# A minibinder against a bacterial pyridoxamine 5'-phosphate oxidase domain

The surface this binder covers spans several strands of the target and the helices and loops beside them. One side is largely hydrophobic, a band of glutamines crosses the middle, and the other side is a polar edge of histidine, lysine and arginine. The target is a bacterial pyridoxamine 5'-phosphate oxidase N-terminal domain-containing protein, and the binder has 76 residues.

Target sequence: MDLDQAIAFAEQCQVGYVATCLNNRPFVRPLQLVTTGGEGFYFVTHPHKDFYKQLLANPQVEVCFNRELNMLRVSGKVHWIDDPAWIVLSMNEQPWAPRSEVIKAIRPNFAFFQIRSGSARWWLDASQPLSAEILFDNGVQIA

Starting binder: MKEYYRILEVDGILFIILIRIDDEGKIKVTNLEDSVFSYKDGKLTVLAADPDNDSEETWEKLQDAIIEWVEEVLKQ

None of these binders has been made or assayed, so every structure and binding outcome is a prediction. Each step applies one or more swaps to the parent, the best design up to that point.

## The binder's sheet and the polar edge

Step 1, Ile16Tyr/Asp34Arg/Asp52Tyr, is predicted to bind far more weakly. The model cannot place the variant reliably, so only the old contacts offer clues. The binder's Ile16 rests against target Met91 and Phe110, where tyrosine may be too bulky, and its Asp34 pairs with target Lys49, which arginine could repel. The blame cannot be assigned to one swap.

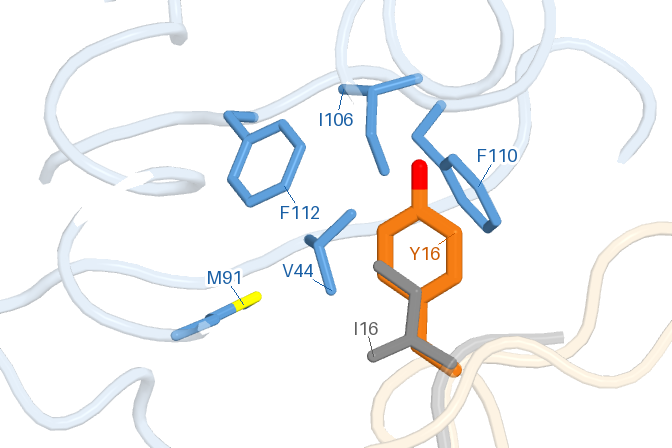
Ile16Tyr, laid onto the parent's pose near target Met91 and Phe110, with the old side chain gray, the new one orange and target residues blue. Here and below, any dashes link polar atoms that lie close in one sampled model; the text goes by what most predictions agree on, which may be fewer bonds.

In step 2, Asp34Ser leaves predicted binding about the same. The salt bridge to target Lys49 disappears, and the serine only grazes that lysine and target Pro30. The ion pair seems to contribute little, perhaps because water competes for both charges. The parent stays.

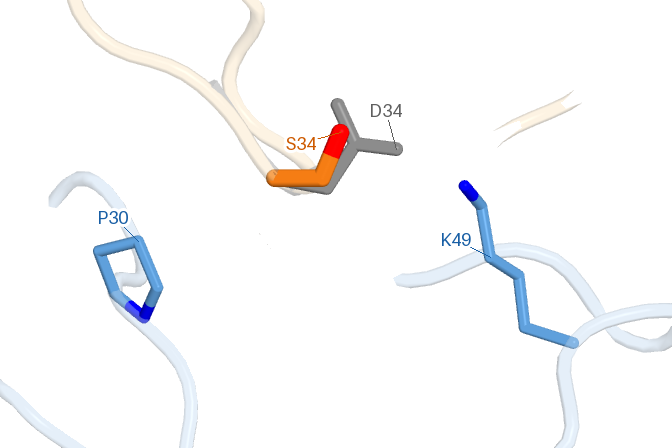
Asp34Ser beside target Pro30 and Lys49.

Step 3, Glu3Lys/Pro51Thr/Asn53Gly, is more likely to bind, by the model, and becomes the parent. The binder's Lys3 brushes target Gln14, as the glutamate did, and also approaches target Glu93, whose charge it complements. In the binder's loop, Thr51 takes over from position 53 a faint contact with target Lys49, while Asp34 settles against that lysine. Charge and loop flexibility may both help.

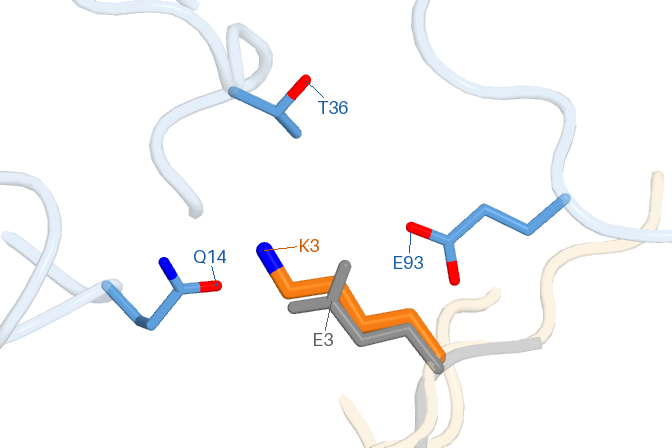
Glu3Lys with target Gln14, Thr36 and Glu93.

## From the glutamine band to the flanks

With Lys3Glu/Leu14Met/Glu33Gln, step 4 is predicted to bind more weakly and is set aside. The binder's position 3 loses touch with the target. Its Met14 keeps target Asn109 and Phe110 and makes a backbone hydrogen bond to His46, but gives up Ala105. Although binder Gln33 lies closer against target Thr45, His46 and Phe110, the backbone pairing of binder Leu32 with target Gln32 breaks, and the binder's Ile7 and Ile16 leave target Ile106. These scattered losses may outweigh the gains.

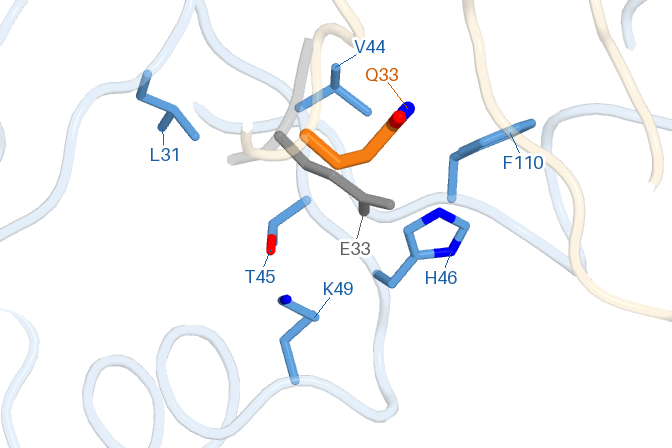
Glu33Gln among target Thr45, His46, Lys49 and Phe110.

Arg20Gln, in step 5, makes binding much less likely by the model. The binder's arginine lies against target Gln14, which the shorter glutamine hardly reaches, and binder Leu14 slips off target Ala105. The long side chain probably helps seat the whole sheet, and the parent keeps it.

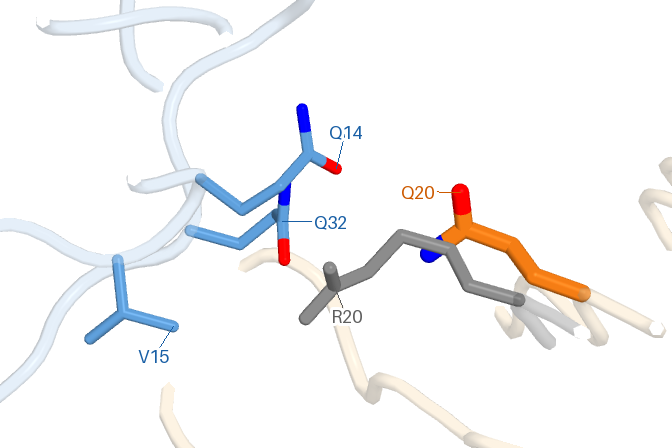
Arg20Gln near target Gln14, Val15 and Gln32.

Step 6 combines Leu32Lys/Glu33Arg/Asp52Glu, and predicted binding is far weaker. No dependable bound arrangement emerges. In the parent, binder Leu32 touches target Gln32 and Val44, and binder Glu33 sits near target His46 and Lys49. Two new positive charges could be costly so close to that lysine and the hydrophobic patch, though this remains an inference.

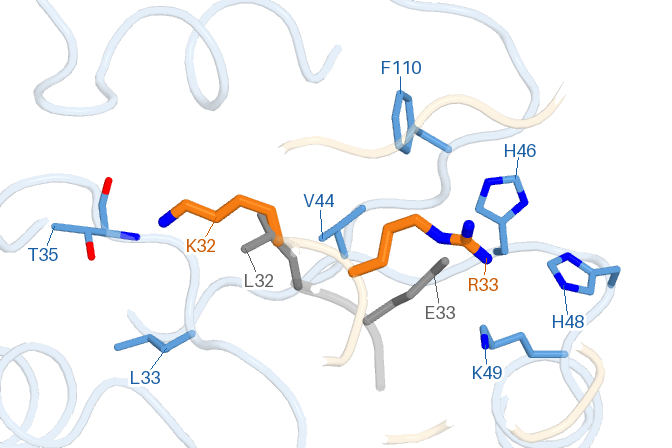
Glu33Arg and Leu32Lys, with target Val44, His46, Lys49 and Phe110.

For Asp34Glu/Asp50Asn/Asp52Glu, step 7, the model again expects much weaker binding. The binder's Glu34 preserves the salt bridge to target Lys49. Its Asn50 still touches target Arg29 but loses the salt bridge there and a backbone hydrogen bond to target Lys49. Binder Glu52 picks up Arg29 instead, while remaining near the like charge of target Asp50. Similar charge pairs evidently need not be interchangeable, and the parent's three aspartates stay.

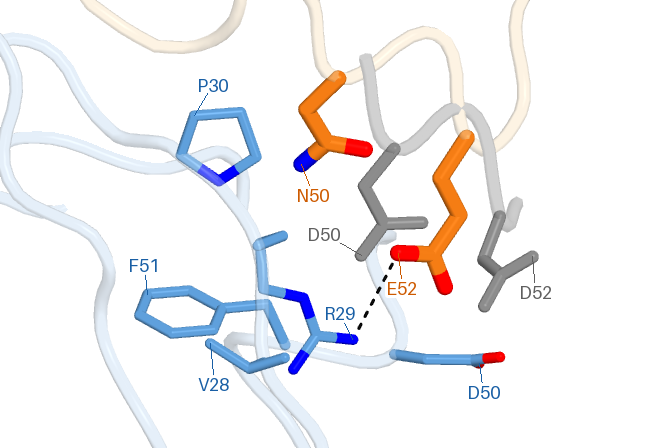
Asp52Glu and Asp50Asn near target Arg29, Pro30 and Asp50.

Step 8, Lys3Leu/Tyr4Leu/Ile7Lys, is far less likely to bind in the model. In the binder's first strand, Leu3 makes no lasting contact, Leu4 leans on target Gln94, and Lys7 meets target Trp96 where isoleucine met Ile106. The backbone pairing with target Gln32 also goes. Placing a charge in hydrophobic surroundings is one plausible cost, and none of the swaps is kept.

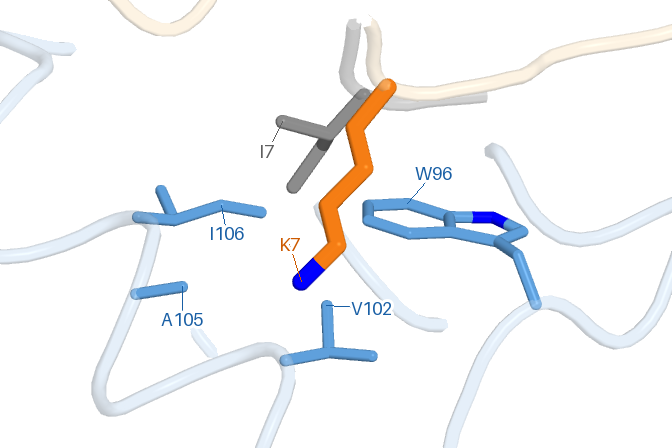
Ile7Lys near target Trp96, Ala105 and Ile106.

## The binder's central loop and its neighbors

Step 9 makes the single swap Leu32Ser, which is predicted to bind much more weakly. The binder's leucine contacts target Gln32 and Val44 and pairs with the Gln32 backbone, whereas serine retains just a light touch on Val44. Binder Asp34 also loosens against target Lys49. In this parent, nothing appears to replace the leucine's contacts.

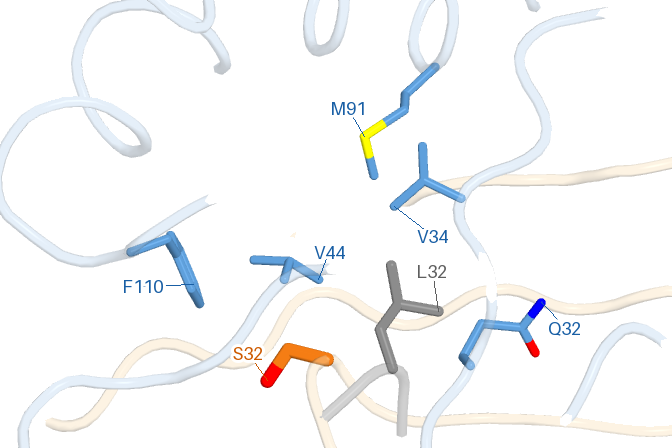
Leu32Ser with target Gln32, Val44 and Phe110.

Step 10 tries Asp34Ser on the present parent, with essentially no change in predicted binding. Again the salt bridge to target Lys49 gives way to glancing contacts, while binder Tyr5 gains a backbone hydrogen bond to target Trp96. The charge still looks dispensable, but the swap is not adopted.

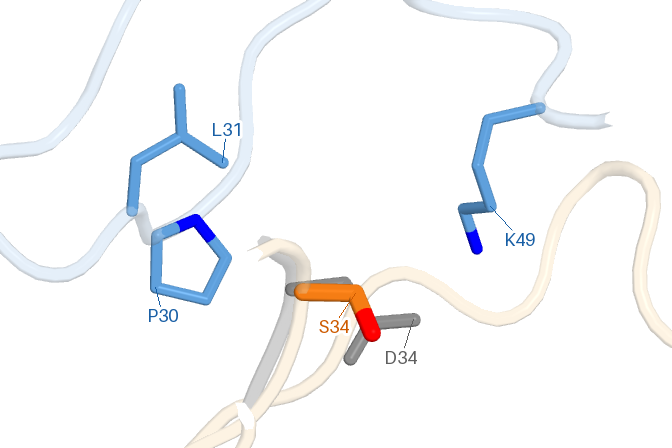
Asp34Ser near target Pro30, Leu31 and Lys49.

Lys28Asp/Asn31Ser/Asp34Ser, step 11, is predicted to bind more tightly, and all three swaps carry forward. The binder's positions 28 and 31 have no stable target contact before or after, and its Ser34 skims target Pro30, Leu31 and Lys49. Binder Phe15 now rests on target His46. Since Asp34Ser alone is neutral, the gain presumably needs one or both of the other swaps, perhaps acting through the binder's shape.

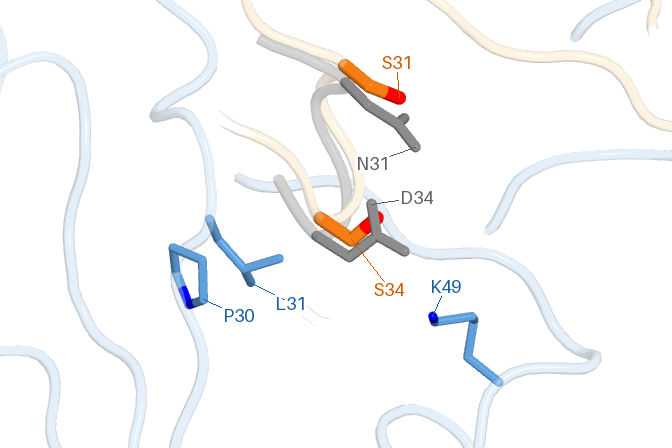
Asp34Ser and Asn31Ser, with target Pro30, Leu31 and Lys49.

In step 12, Glu33Gly sharply lowers the modelled likelihood of binding. The binder's glutamate lies along target Thr45 and His46, and glycine keeps only faint contacts there. Removing the side chain probably both empties that space and loosens the loop, so Glu33 stays.

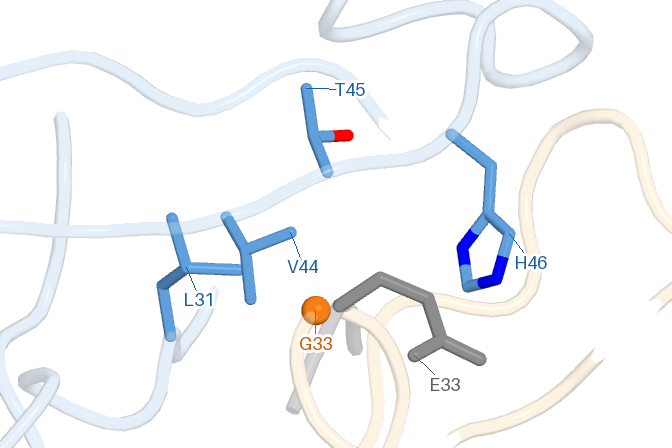
Glu33Gly beside target Val44, Thr45 and His46.

Step 13, Tyr5Leu/Ile16Ser/Thr51Gln, is expected to bind far more weakly. Binder Leu5 still reaches target Met91, and binder Gln51 remains peripheral. The conspicuous change is at binder position 16, where isoleucine touches target Met91, Ile106 and Phe110 but serine scarcely meets Phe110. Lost hydrophobic contact is the likeliest cause, although no variant isolates it.

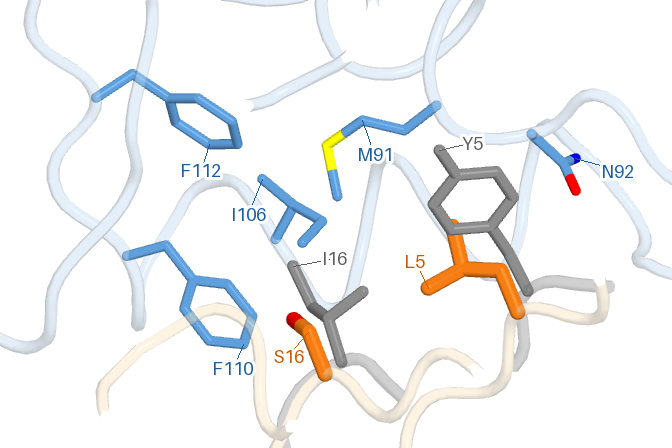
Tyr5Leu and Ile16Ser with target Met91, Ile106 and Phe110.

Step 14 returns to Leu32Ser, and this time the design is predicted to bind more tightly, making it the parent. The backbone pairing with target Gln32 is lost as before, but the serine now nestles against target Val44 and His46 and hydrogen-bonds to the histidine. The binder's Lys3 gains a hydrogen bond to target Gln14, its Leu14 moves a backbone bond from target His46 to Asn109, and its Ile16 reaches target Phe112. Contacts with target Trp96 and Ile106 fade. The parents in steps 9 and 14 differ only by Lys28Asp/Asn31Ser/Asp34Ser, which suggests that those swaps let the serine find a polar partner.

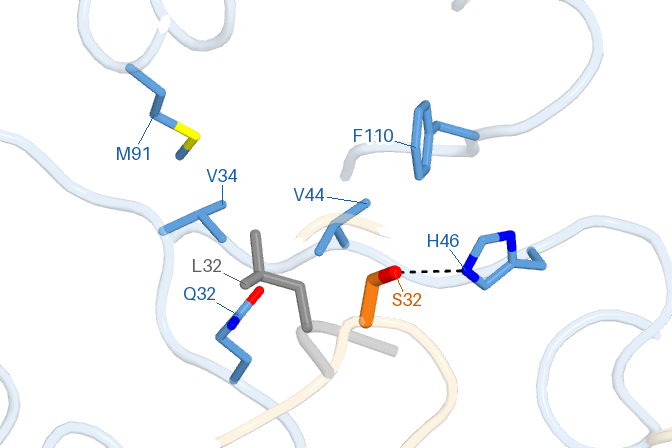
Leu32Ser among target Gln32, Val44 and His46.

## The target's His48 loop and the margins

Ile13Arg, step 15, is much less likely to bind, by the model. Where the binder's isoleucine only brushes target His48 and Asn109, arginine lies against His48 and hydrogen-bonds to it. Binder Lys3 and Tyr5 also gain bonds to target Thr35. However, binder Phe15 leaves target His46, Val36 leaves target Pro30, and Glu33 loses its backbone bond to target Lys49. The new bonds seem to come at the price of a shifted fit, and the swap is dropped.

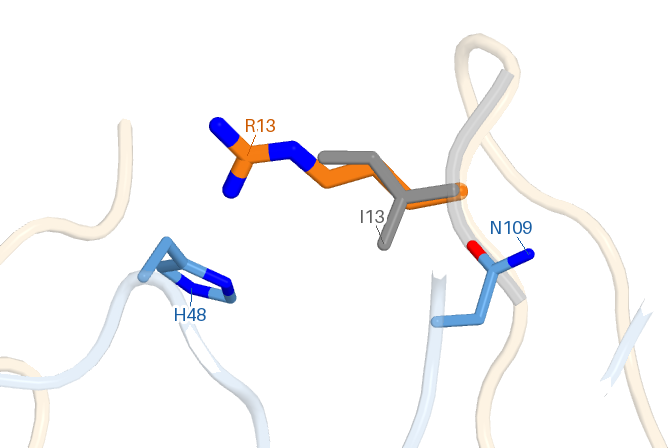
Ile13Arg with target His48 and Asn109.

With Asp52Leu in step 16, predicted binding becomes far weaker. Despite its like charge, the binder's aspartate sits against target Asp50, with backbone hydrogen bonds to that residue and target Lys49. Leucine holds none of these contacts. Binder Glu33 trades its backbone bond to Lys49 for a salt bridge, and the binder's links to target His46 and Asn109 thin out. Aspartate may maintain a loop shape that matters more than the repulsion.

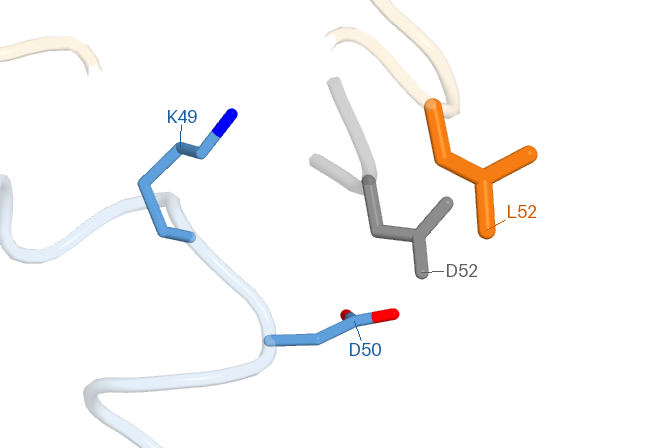
Asp52Leu near target Lys49 and Asp50.

Step 17, Tyr5Trp/Ile13Met/Ile16Met, is predicted to bind more weakly and is not retained. Binder Trp5 adds target Gln32 to its Met91 contact, and binder Met13 leans on target His48, but binder Met16 loses target Val44. The binder's Phe15 and Val36 again leave target His46 and Pro30, and its Asp52 loses the backbone pairing with target Asp50. Larger or longer side chains may be displacing the sheet.

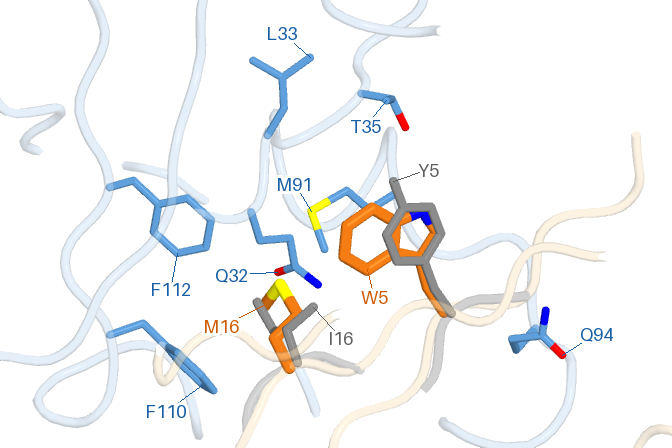
Ile16Met and Tyr5Trp with target Gln32, Met91, Phe110 and Phe112.

Val29Ile, in step 18, is about as likely to bind as the parent in the model. Neither side chain at this binder strand position engages the target, and losing the backbone pairing between binder Asp52 and target Asp50 has no evident cost here. The parent stays.

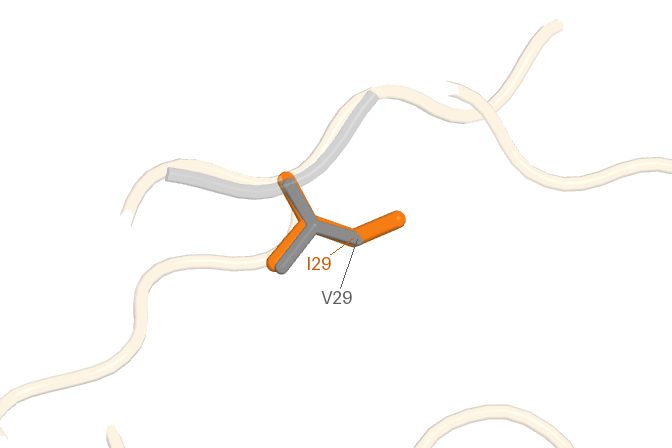
Val29Ile, with no target residue close enough to draw.

## The whole interface

The best design is that of step 14, carrying Glu3Lys/Lys28Asp/Asn31Ser/Leu32Ser/Asp34Ser/Pro51Thr/Asn53Gly. It is predicted to bind far more tightly than the starting binder, and the model is confident in its interface.

Final binder: MKKYYRILEVDGILFIILIRIDDEGKIDVTSSESSVFSYKDGKLTVLAADTDGDSEETWEKLQDAIIEWVEEVLKQ

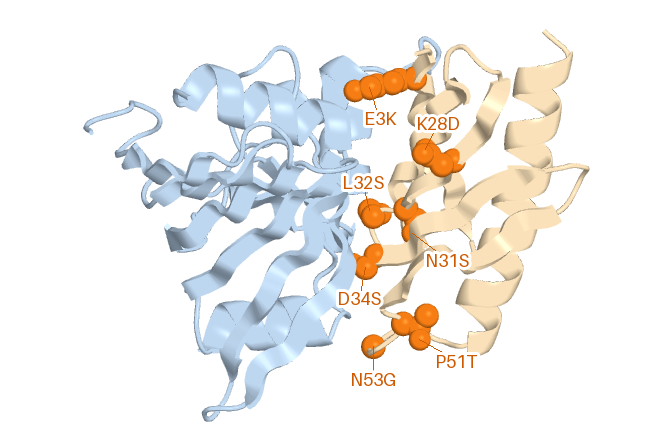
The final complex, with the target pale blue, the binder pale orange and the side chains that differ from the start as orange spheres.

The predictions favor a closely fitted hydrophobic sheet over the target's Val44, Met91, Phe110 and Phe112, supplied by the binder's Tyr5, Leu14 and Ile16. Variants that enlarge or shrink position 16 fare worse, though always alongside other swaps. The binder's Phe15 covers target His46, and its Val36 and Ala48 cover target Pro30. At the glutamine band, the model favors a long Arg20 against target Gln14, joined by Lys3, with Thr30 hydrogen-bonded to target Gln32.

At the polar edge, the favored binder has Glu33 near target Lys49, Asp50 paired with target Arg29, Asp52 holding the loop against the target's backbone, and Asp54 meeting target His48 and Lys49. Position 34 needs no charge. Serine at 32 is favored only in the design that already has Asp28, Ser31 and Ser34, and without them leucine does much better.

The predictions argue against glutamine at binder position 20, glycine at 33, leucine at 52 and arginine at 13, and, less directly, against positive charges at 7 and 32 to 34. On this surface, a new contact appears worthwhile only if the rest of the binder remains well seated.